# Reading a nanobody interface against EngB

The target is the probable GTP-binding protein EngB from Thermoanaerobacter pseudethanolicus. The site is a mostly helical surface, bordered by loops, that mixes hydrophobic and charged side chains.

Target sequence: MKIKTVEFARSAFNEEQYPKDNLPQIVIVGRSNVGKSTLINTVLNRKNLAKTSSRPGKTRGINFYLINNKFYLVDLPGYGYAKVSKEMKKQWAHNIETFLNTSQNLRHGLFLIDIRRNPTEDDFLMINWFKHKNLPFTVVLTKADKVNKSESRKAVEDICKIFKINREEVIIFSALEKMGVSQVLSIFEKYA

Starting binder, a 118-residue nanobody: ELQLVESGGGLVQAGGSLTVSCAASGFTVSEYFTGWSRQAPGKERELVAYIDDDDFTIYEDTVKGRFTISRDNAKNTLYLQMNSLKPEDTAMYYCARYDPSELFSRYWGQGTQVTVSG

Computed backbone of the complex, before any changes:
């Protein structure tokens, strides 16, 4: 897919603020600091469109990017913050769950995991939810420039076994090396 | 009323073995994604072992080959057999249930302490 136009459409903090059109949605999910904002900026060929970090203790909205006036790339707030209040964790979880359960146009999930780390408990919860809803997803192993080829192959094999998925459902990604960009764009073309 | 009651923790010497168990009530363990997590002092709770409703198991890298998760459906009980224990395995061990139909829905008990000396 060629990216012709990219617009920040809105940031939603409740369901009344969600887009009300019928455009397809592709969601990006991952633990905080997994490289989600960097991936968004790299794939969309934009500088500073998605922020690379969030402040601890500040609630982020769900960000909708309108791509080619045809579909939304949906940037969910990162999960797994260890140093936020119990109330903020509950509100964050409620907002994400509300979006994921009420969206009628969700077509695919890009699930980001740092290639150097084993999946976390939150990663399992999110992926098993996608499986339970029969929502197609792709695992994106980020920061692949930080590992050698042998480690990369092992990580792909482990992810395929862990989540019971095929190699075609895993992308090796590096923003620094521009690795995996065309594969992510192919996901947009297939599901948008 | 959903309950998860861990037991079988204790003090063990490095290289030793220990089995912890989790008696579940209010749900059937074989119908849910269940597992063991642990929390060492000053650290985040981390997944140790996981078993899904198809009996597929996943282990954290540092326990793989040493720990075995299993369940006894007749007793509605989840187990963690821990062999070749190391001081770094010292933690509070929690039994957990996950519900894939309700995102971020997690239940766990009060935990059982495992302390590995040496």

All structures and binding effects here come from computation rather than measurement, so they may be mistaken. Numbering runs sequentially along each chain, not by an antibody scheme, and CDR1 to CDR3 are the nanobody's variable loops. Each variant is built on and compared with the running best, initially the starting design.

## Phe56Tyr/Tyr98His

Phe56Tyr/Tyr98His is predicted to leave binding about the same. It adds a hydroxyl in CDR2 and shrinks a ring in CDR3, but neither this variant nor the start can be placed reliably on EngB.

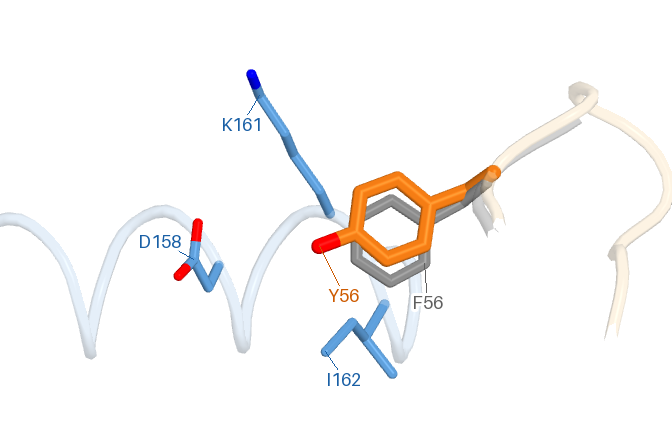
Phe56Tyr beside target Asp158, Lys161 and Ile162, with the old binder overlaid on the new pose, the old side chain gray, the new orange and the target blue. These views use one predicted model apiece and draw its polar contacts as dashes; the text follows the consensus of the predictions, so the two can differ.

## Phe33Tyr/Phe56Tyr/Ile58Leu/Ser101Thr

Phe33Tyr/Phe56Tyr/Ile58Leu/Ser101Thr is predicted to weaken binding. These conservative mutations span all three loops, and without a dependable pose the loss has no structural explanation.

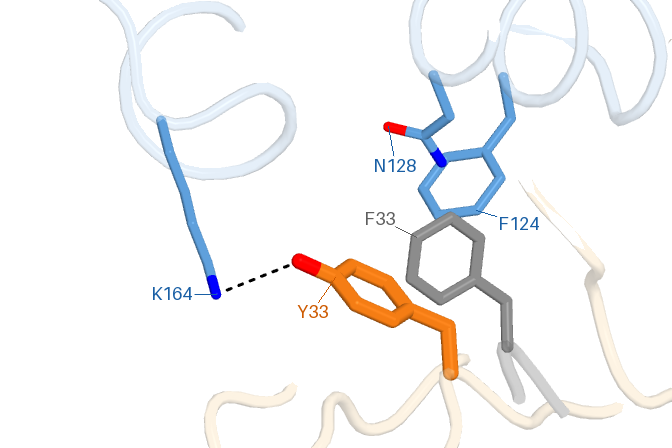
Phe33Tyr near target Phe124, Asn128 and Lys164.

## Ser101Tyr/Leu103Arg/Arg106Tyr

Predicted binding weakens with Ser101Tyr/Leu103Arg/Arg106Tyr. CDR3 gains aromatic rings and its positive charge moves, while the docking remains uncertain.

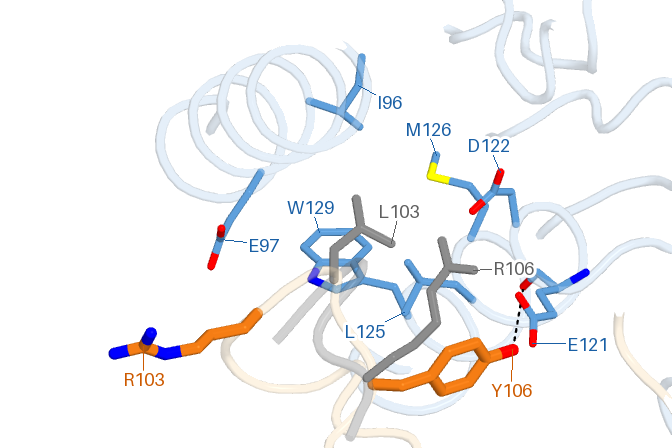
Leu103Arg and Arg106Tyr with target residues including Glu97, Glu121, Asp122 and Trp129.

## Phe33Tyr/Asp54Glu

Phe33Tyr/Asp54Glu makes little difference to predicted binding. An extra hydroxyl in CDR1 and a longer acid in CDR2 do not settle the pose.

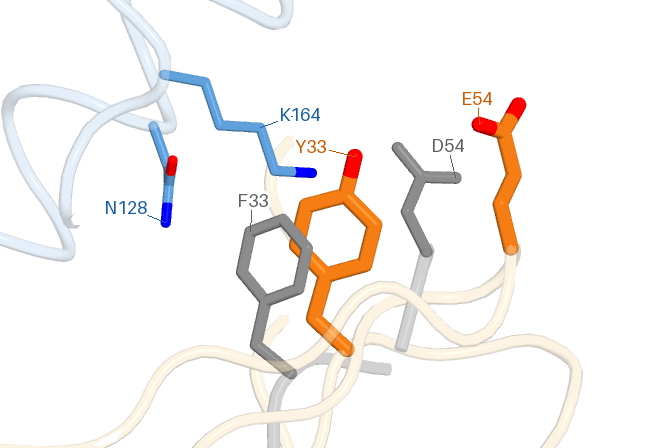
Phe33Tyr and Asp54Glu near target Asn128 and Lys164.

## Tyr50Lys/Asp52Trp

With Tyr50Lys/Asp52Trp, binding is predicted to weaken. CDR2 becomes more positive and gains bulk at position 52, but there are no trustworthy contacts to interpret.

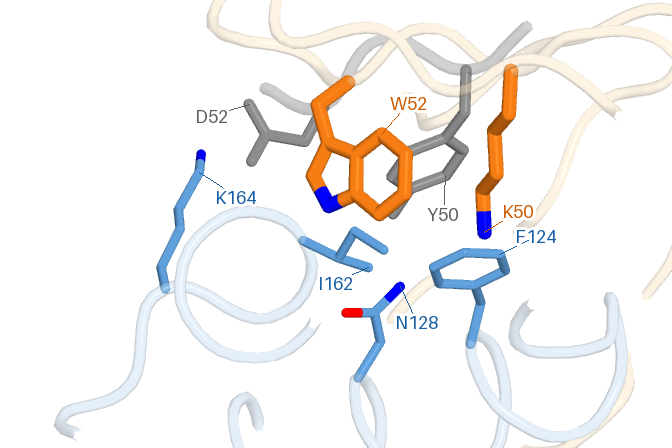
Tyr50Lys and Asp52Trp with target Phe124, Asn128, Ile162 and Lys164.

## Asp54Glu/Ile58Leu

Asp54Glu/Ile58Leu leaves predicted binding essentially unchanged. Both CDR2 mutations alter shape while preserving chemistry, and the binder's placement stays unresolved.

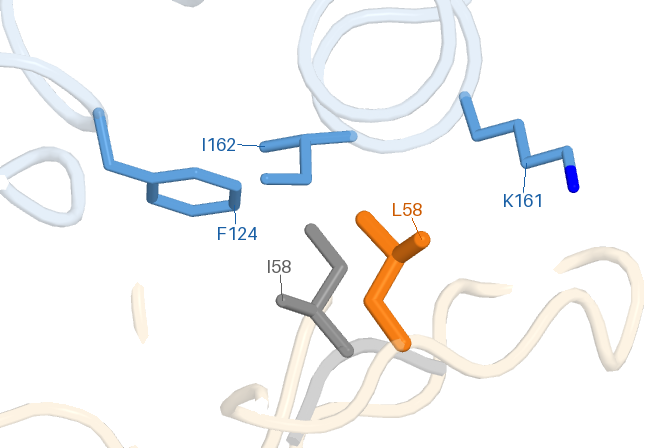
Ile58Leu near target Phe124, Lys161 and Ile162.

## Pro100Asn/Leu103Ile/Phe104Tyr

The prediction for Pro100Asn/Leu103Ile/Phe104Tyr is weaker binding. Removing proline may loosen CDR3, though no reliable complex supports that guess.

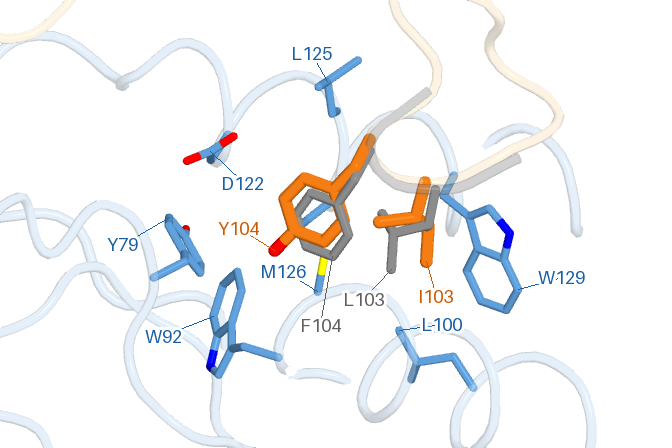
Phe104Tyr and Leu103Ile with target residues including Trp92, Leu125, Met126 and Trp129.

## Tyr50Thr/Asp52Glu/Ser101His/Phe104Met

Tyr50Thr/Asp52Glu/Ser101His/Phe104Met is predicted to weaken binding. CDR2 and CDR3 each lose a large aromatic side chain, and the pose is still uncertain. The start remains the running best.

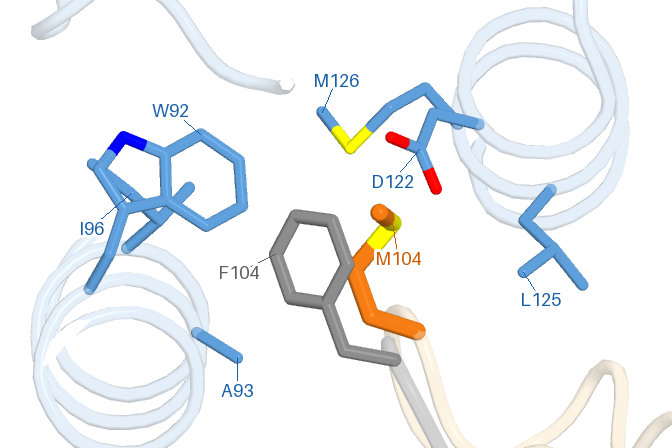
Phe104Met with target residues including Trp92, Ala93, Leu125 and Met126.

## Phe33Tyr/Asp52Asn/Asp54Glu/Phe56Tyr

Phe33Tyr/Asp52Asn/Asp54Glu/Phe56Tyr is predicted to strengthen binding greatly and becomes the running best. A credible pose now appears. Binder Tyr33 rests against target Asn128, and binder Glu54 forms a salt bridge with target Lys164. Binder Asn52 hydrogen-bonds to the target backbone at Lys161 and Ile162, while binder Tyr56 lies against those residues and hydrogen-bonds to target Asp158.

Asparagine can donate hydrogen bonds to backbone carbonyls, which a charged aspartate cannot, and tyrosine offers a hydroxyl that phenylalanine lacks. Asp52Asn is the only mutation not tried earlier, but it is not isolated here, so the gain may need the combination.

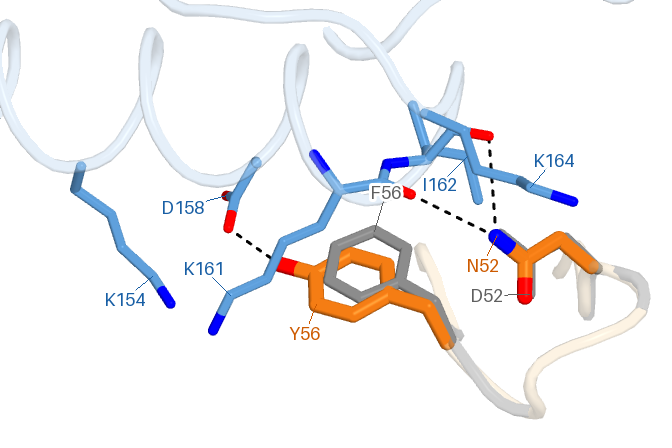
Phe56Tyr and Asp52Asn near target Asp158, Lys161, Ile162 and Lys164, with the old binder overlaid on the new pose.

## Ala96Arg/Arg106His

Ala96Arg/Arg106His weakens predicted binding. Binder Arg106 forms salt bridges with target Glu121 and Asp122, whereas histidine only grazes target Tyr79 and Leu125. The binder's new Arg96 reaches target Glu121 but apparently does not compensate, suggesting that the placement of the charge matters. Binder Tyr98 also loses its hydrogen bond to that glutamate.

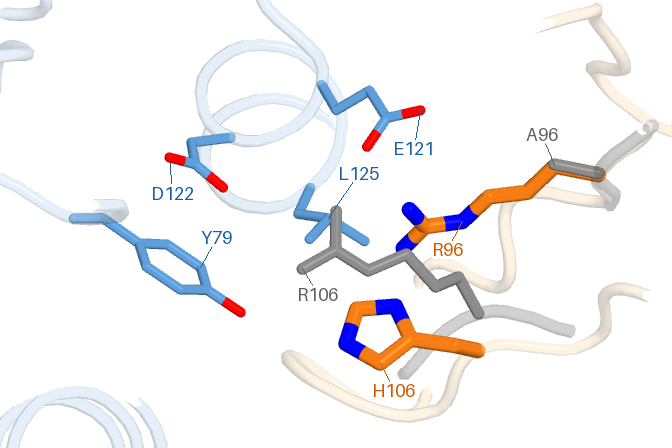
Arg106His and Ala96Arg with target Tyr79, Glu121, Asp122 and Leu125.

## Tyr33Asn/Tyr56Gln

Binding is predicted to weaken with Tyr33Asn/Tyr56Gln. Binder Asn33 scarcely reaches target Asn128. Binder Gln56 bonds to the backbone of target Lys161 but gives up the tyrosine's contacts with target Asp158 and Ile162. The amides probably cannot replace the rings' broad packing surfaces.

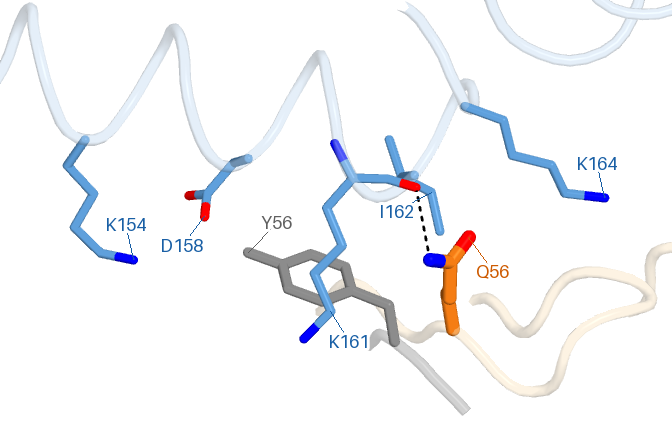
Tyr56Gln with target residues including Asp158, Lys161 and Ile162.

## Glu54Asp/Ala96Tyr/Phe104Ser/Arg106Asn

Glu54Asp/Ala96Tyr/Phe104Ser/Arg106Asn probably weakens predicted binding. Binder Phe104 nestles among target Trp92, Ala93, Leu125 and Met126, a hydrophobic patch too large for serine to cover, and binder Asn106 loses the arginine's salt bridges. These seem the likeliest costs, since binder Asp54 still pairs with target Lys164 and binder Tyr96 gains contact with target Glu121.

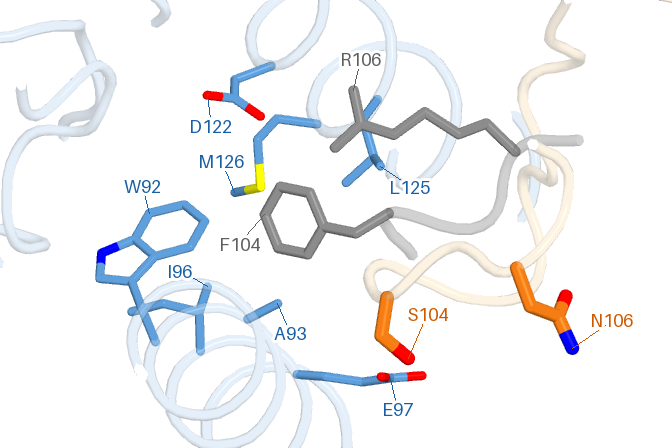
Phe104Ser and Arg106Asn with target residues including Trp92, Ala93, Asp122 and Met126.

## Tyr50Ile/Asn52Trp/Glu102Trp

Tyr50Ile/Asn52Trp/Glu102Trp is predicted to weaken binding. Binder Trp52 gains packing against target Phe124, Asn128 and Lys131 but loses the backbone bond to target Lys161. Binder position 50 loses contact with target Ile162, and binder position 102 stays peripheral. Binder Tyr56 also loses its bond to target Asp158, hinting that the mutations disturb the fit of CDR2.

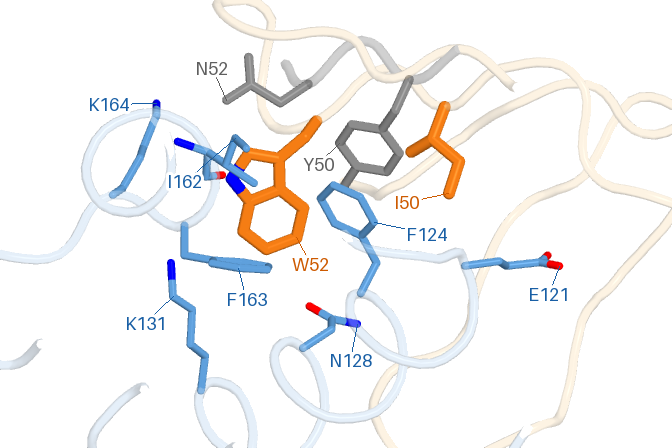
Asn52Trp and Tyr50Ile with target residues including Phe124, Asn128, Lys131 and Ile162.

## Thr34Met/Ile58Leu/Pro100Tyr

Thr34Met/Ile58Leu/Pro100Tyr is predicted to strengthen binding and is carried forward. Binder Leu58 keeps contact with target Ile162 while exchanging target Asn118 for Pro119 and Asp158. Binder Tyr100 meets target Asn128 and His132, as proline does, and binder position 34 makes no lasting contact either way. Improved packing is plausible, but no single mutation can be credited.

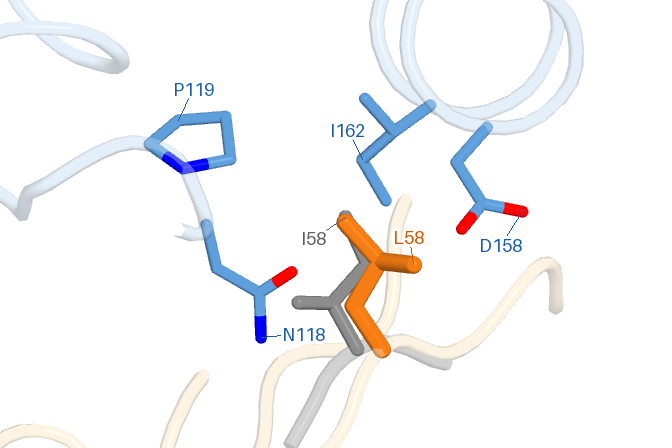
Ile58Leu with target Asn118, Pro119, Asp158 and Ile162.

## Val29Phe/Asp55Gly

Predicted binding holds steady with Val29Phe/Asp55Gly, which is not kept. Neither binder position consistently touches EngB before or after, which may explain the tolerance despite some contact shifts elsewhere.

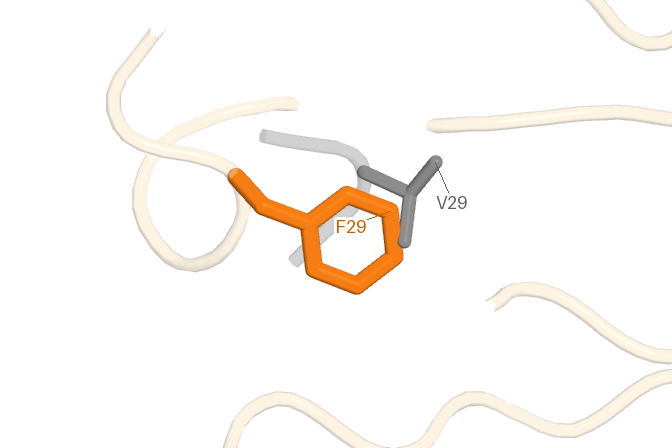
Val29Phe, with no target residue near enough to draw.

## Tyr33Phe/Thr57Ala

Tyr33Phe/Thr57Ala strengthens predicted binding, giving a new running best. Binder Phe33 stays against target Asn128 but loses the hydrogen bond to the backbone of target Ile162. Binder position 57 has no stable contact in either form. Although binder Phe104 gains packing with target Tyr79, the contacts do not clearly explain the gain.

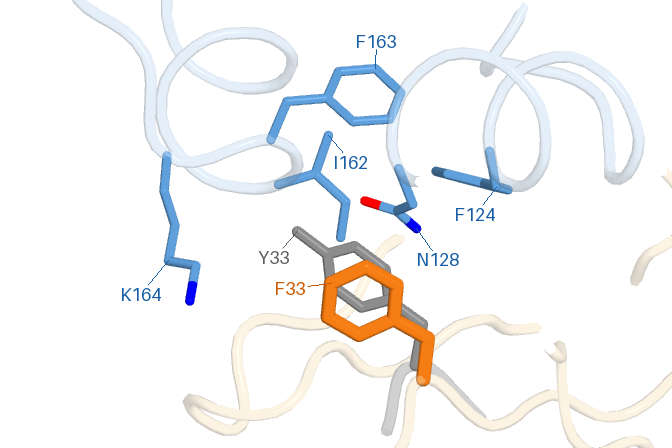
Tyr33Phe with target residues including Phe124, Asn128 and Ile162.

## Glu31Lys/Phe33Tyr

Glu31Lys/Phe33Tyr is predicted to strengthen binding slightly, and both mutations are kept. Binder Tyr33 recovers its bond to the backbone of target Ile162 and lies against target Phe124 as well as Asn128. Binder position 31 reverses charge without engaging the target. Because tyrosine returns with no net penalty, the previous gain may owe more to Thr57Ala, though that mutation is not tested alone.

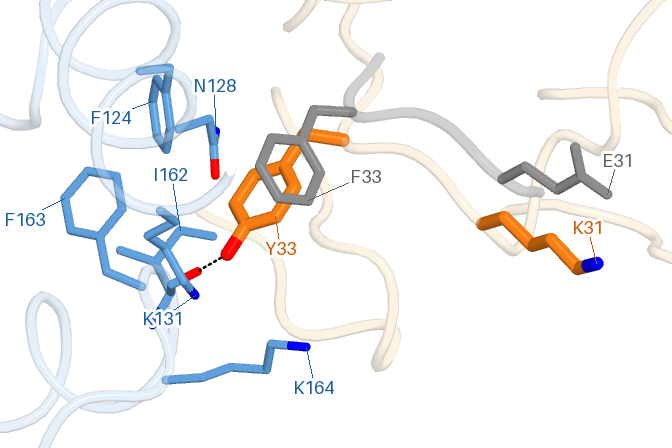
Phe33Tyr and Glu31Lys with target residues including Phe124, Asn128, Lys131 and Ile162.

## Val29Phe/Tyr33Phe

Val29Phe/Tyr33Phe has little predicted effect on binding, so the running best stands. Binder position 29 stays out of contact, and binder Phe33 again loses the bond to the target backbone. Salt bridges also shift elsewhere, but the ring at position 33 appears to matter more than its hydroxyl.

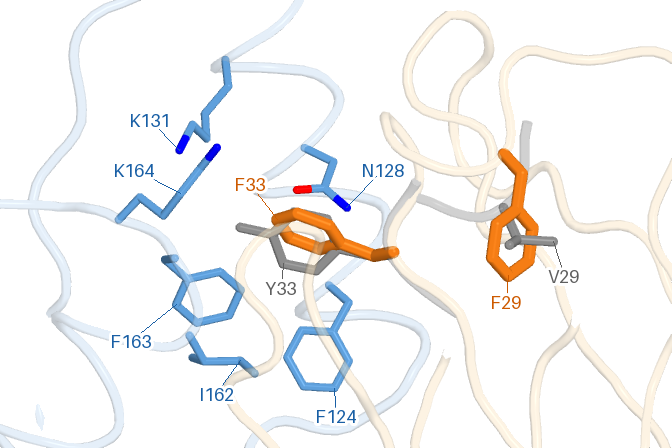
Tyr33Phe and Val29Phe with target residues including Phe124, Asn128 and Ile162.

## Lys31Asp/Glu102Lys

With Lys31Asp/Glu102Lys, binding is predicted to stay about the same, and neither mutation is kept. Binder position 31 remains out of contact, and binder position 102 only brushes target Trp129. Both charge reversals are probably tolerated because they are peripheral, even though binder Arg106 loses its salt bridge to target Asp122.

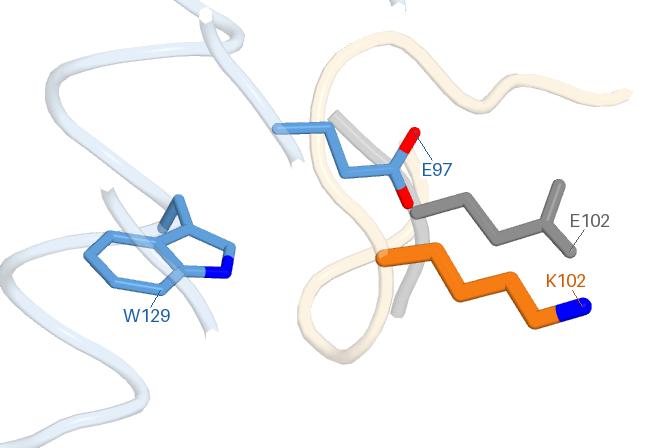
Glu102Lys near target Glu97 and Trp129.

## The overall best design

The overall best carries Glu31Lys/Phe33Tyr/Thr34Met/Asp52Asn/Asp54Glu/Phe56Tyr/Thr57Ala/Ile58Leu/Pro100Tyr. It is predicted to bind far more strongly than the start, with moderate confidence in the modelled interface.

Final sequence: ELQLVESGGGLVQAGGSLTVSCAASGFTVSKYYMGWSRQAPGKERELVAYINDEDYALYEDTVKGRFTISRDNAKNTLYLQMNSLKPEDTAMYYCARYDYSELFSRYWGQGTQVTVSG

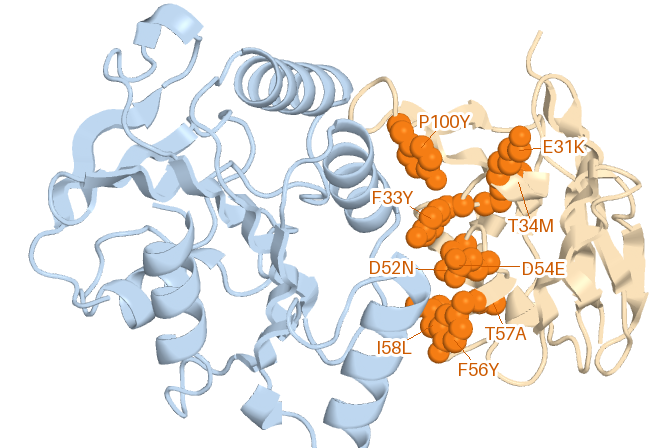
The final complex, with the target pale blue, the binder pale orange and side chains that differ from the start as orange spheres.

## What EngB wants from a binder

Along the target stretch from Asp158 to Lys164, the predictions favor a compact hydrogen-bond donor at binder position 52, tyrosine at 56 and acids at 53 and 54 to pair with target Lys164. Binder Tyr50, Leu58 and an aromatic ring at 33 supply packing around target Phe124, Asn128 and Ile162.

In CDR3, they favor hydrophobic Leu103 and Phe104 against the target patch around Trp92, Ile96, Met126 and Trp129. Binder Arg106 complements target Glu121 and Asp122, binder Tyr98 hydrogen-bonds to the same glutamate, and binder Tyr100 covers target Asn128 and His132.

The predictions argue against bulky tryptophan at binder position 52, replacing the rings at 33 and 56 with amides, removing the charge at 106 and, less surely, a small polar residue at 104. Binder positions 29, 31, 55 and 102 look permissive. Since every variant combines mutations, each of these preferences remains an inference.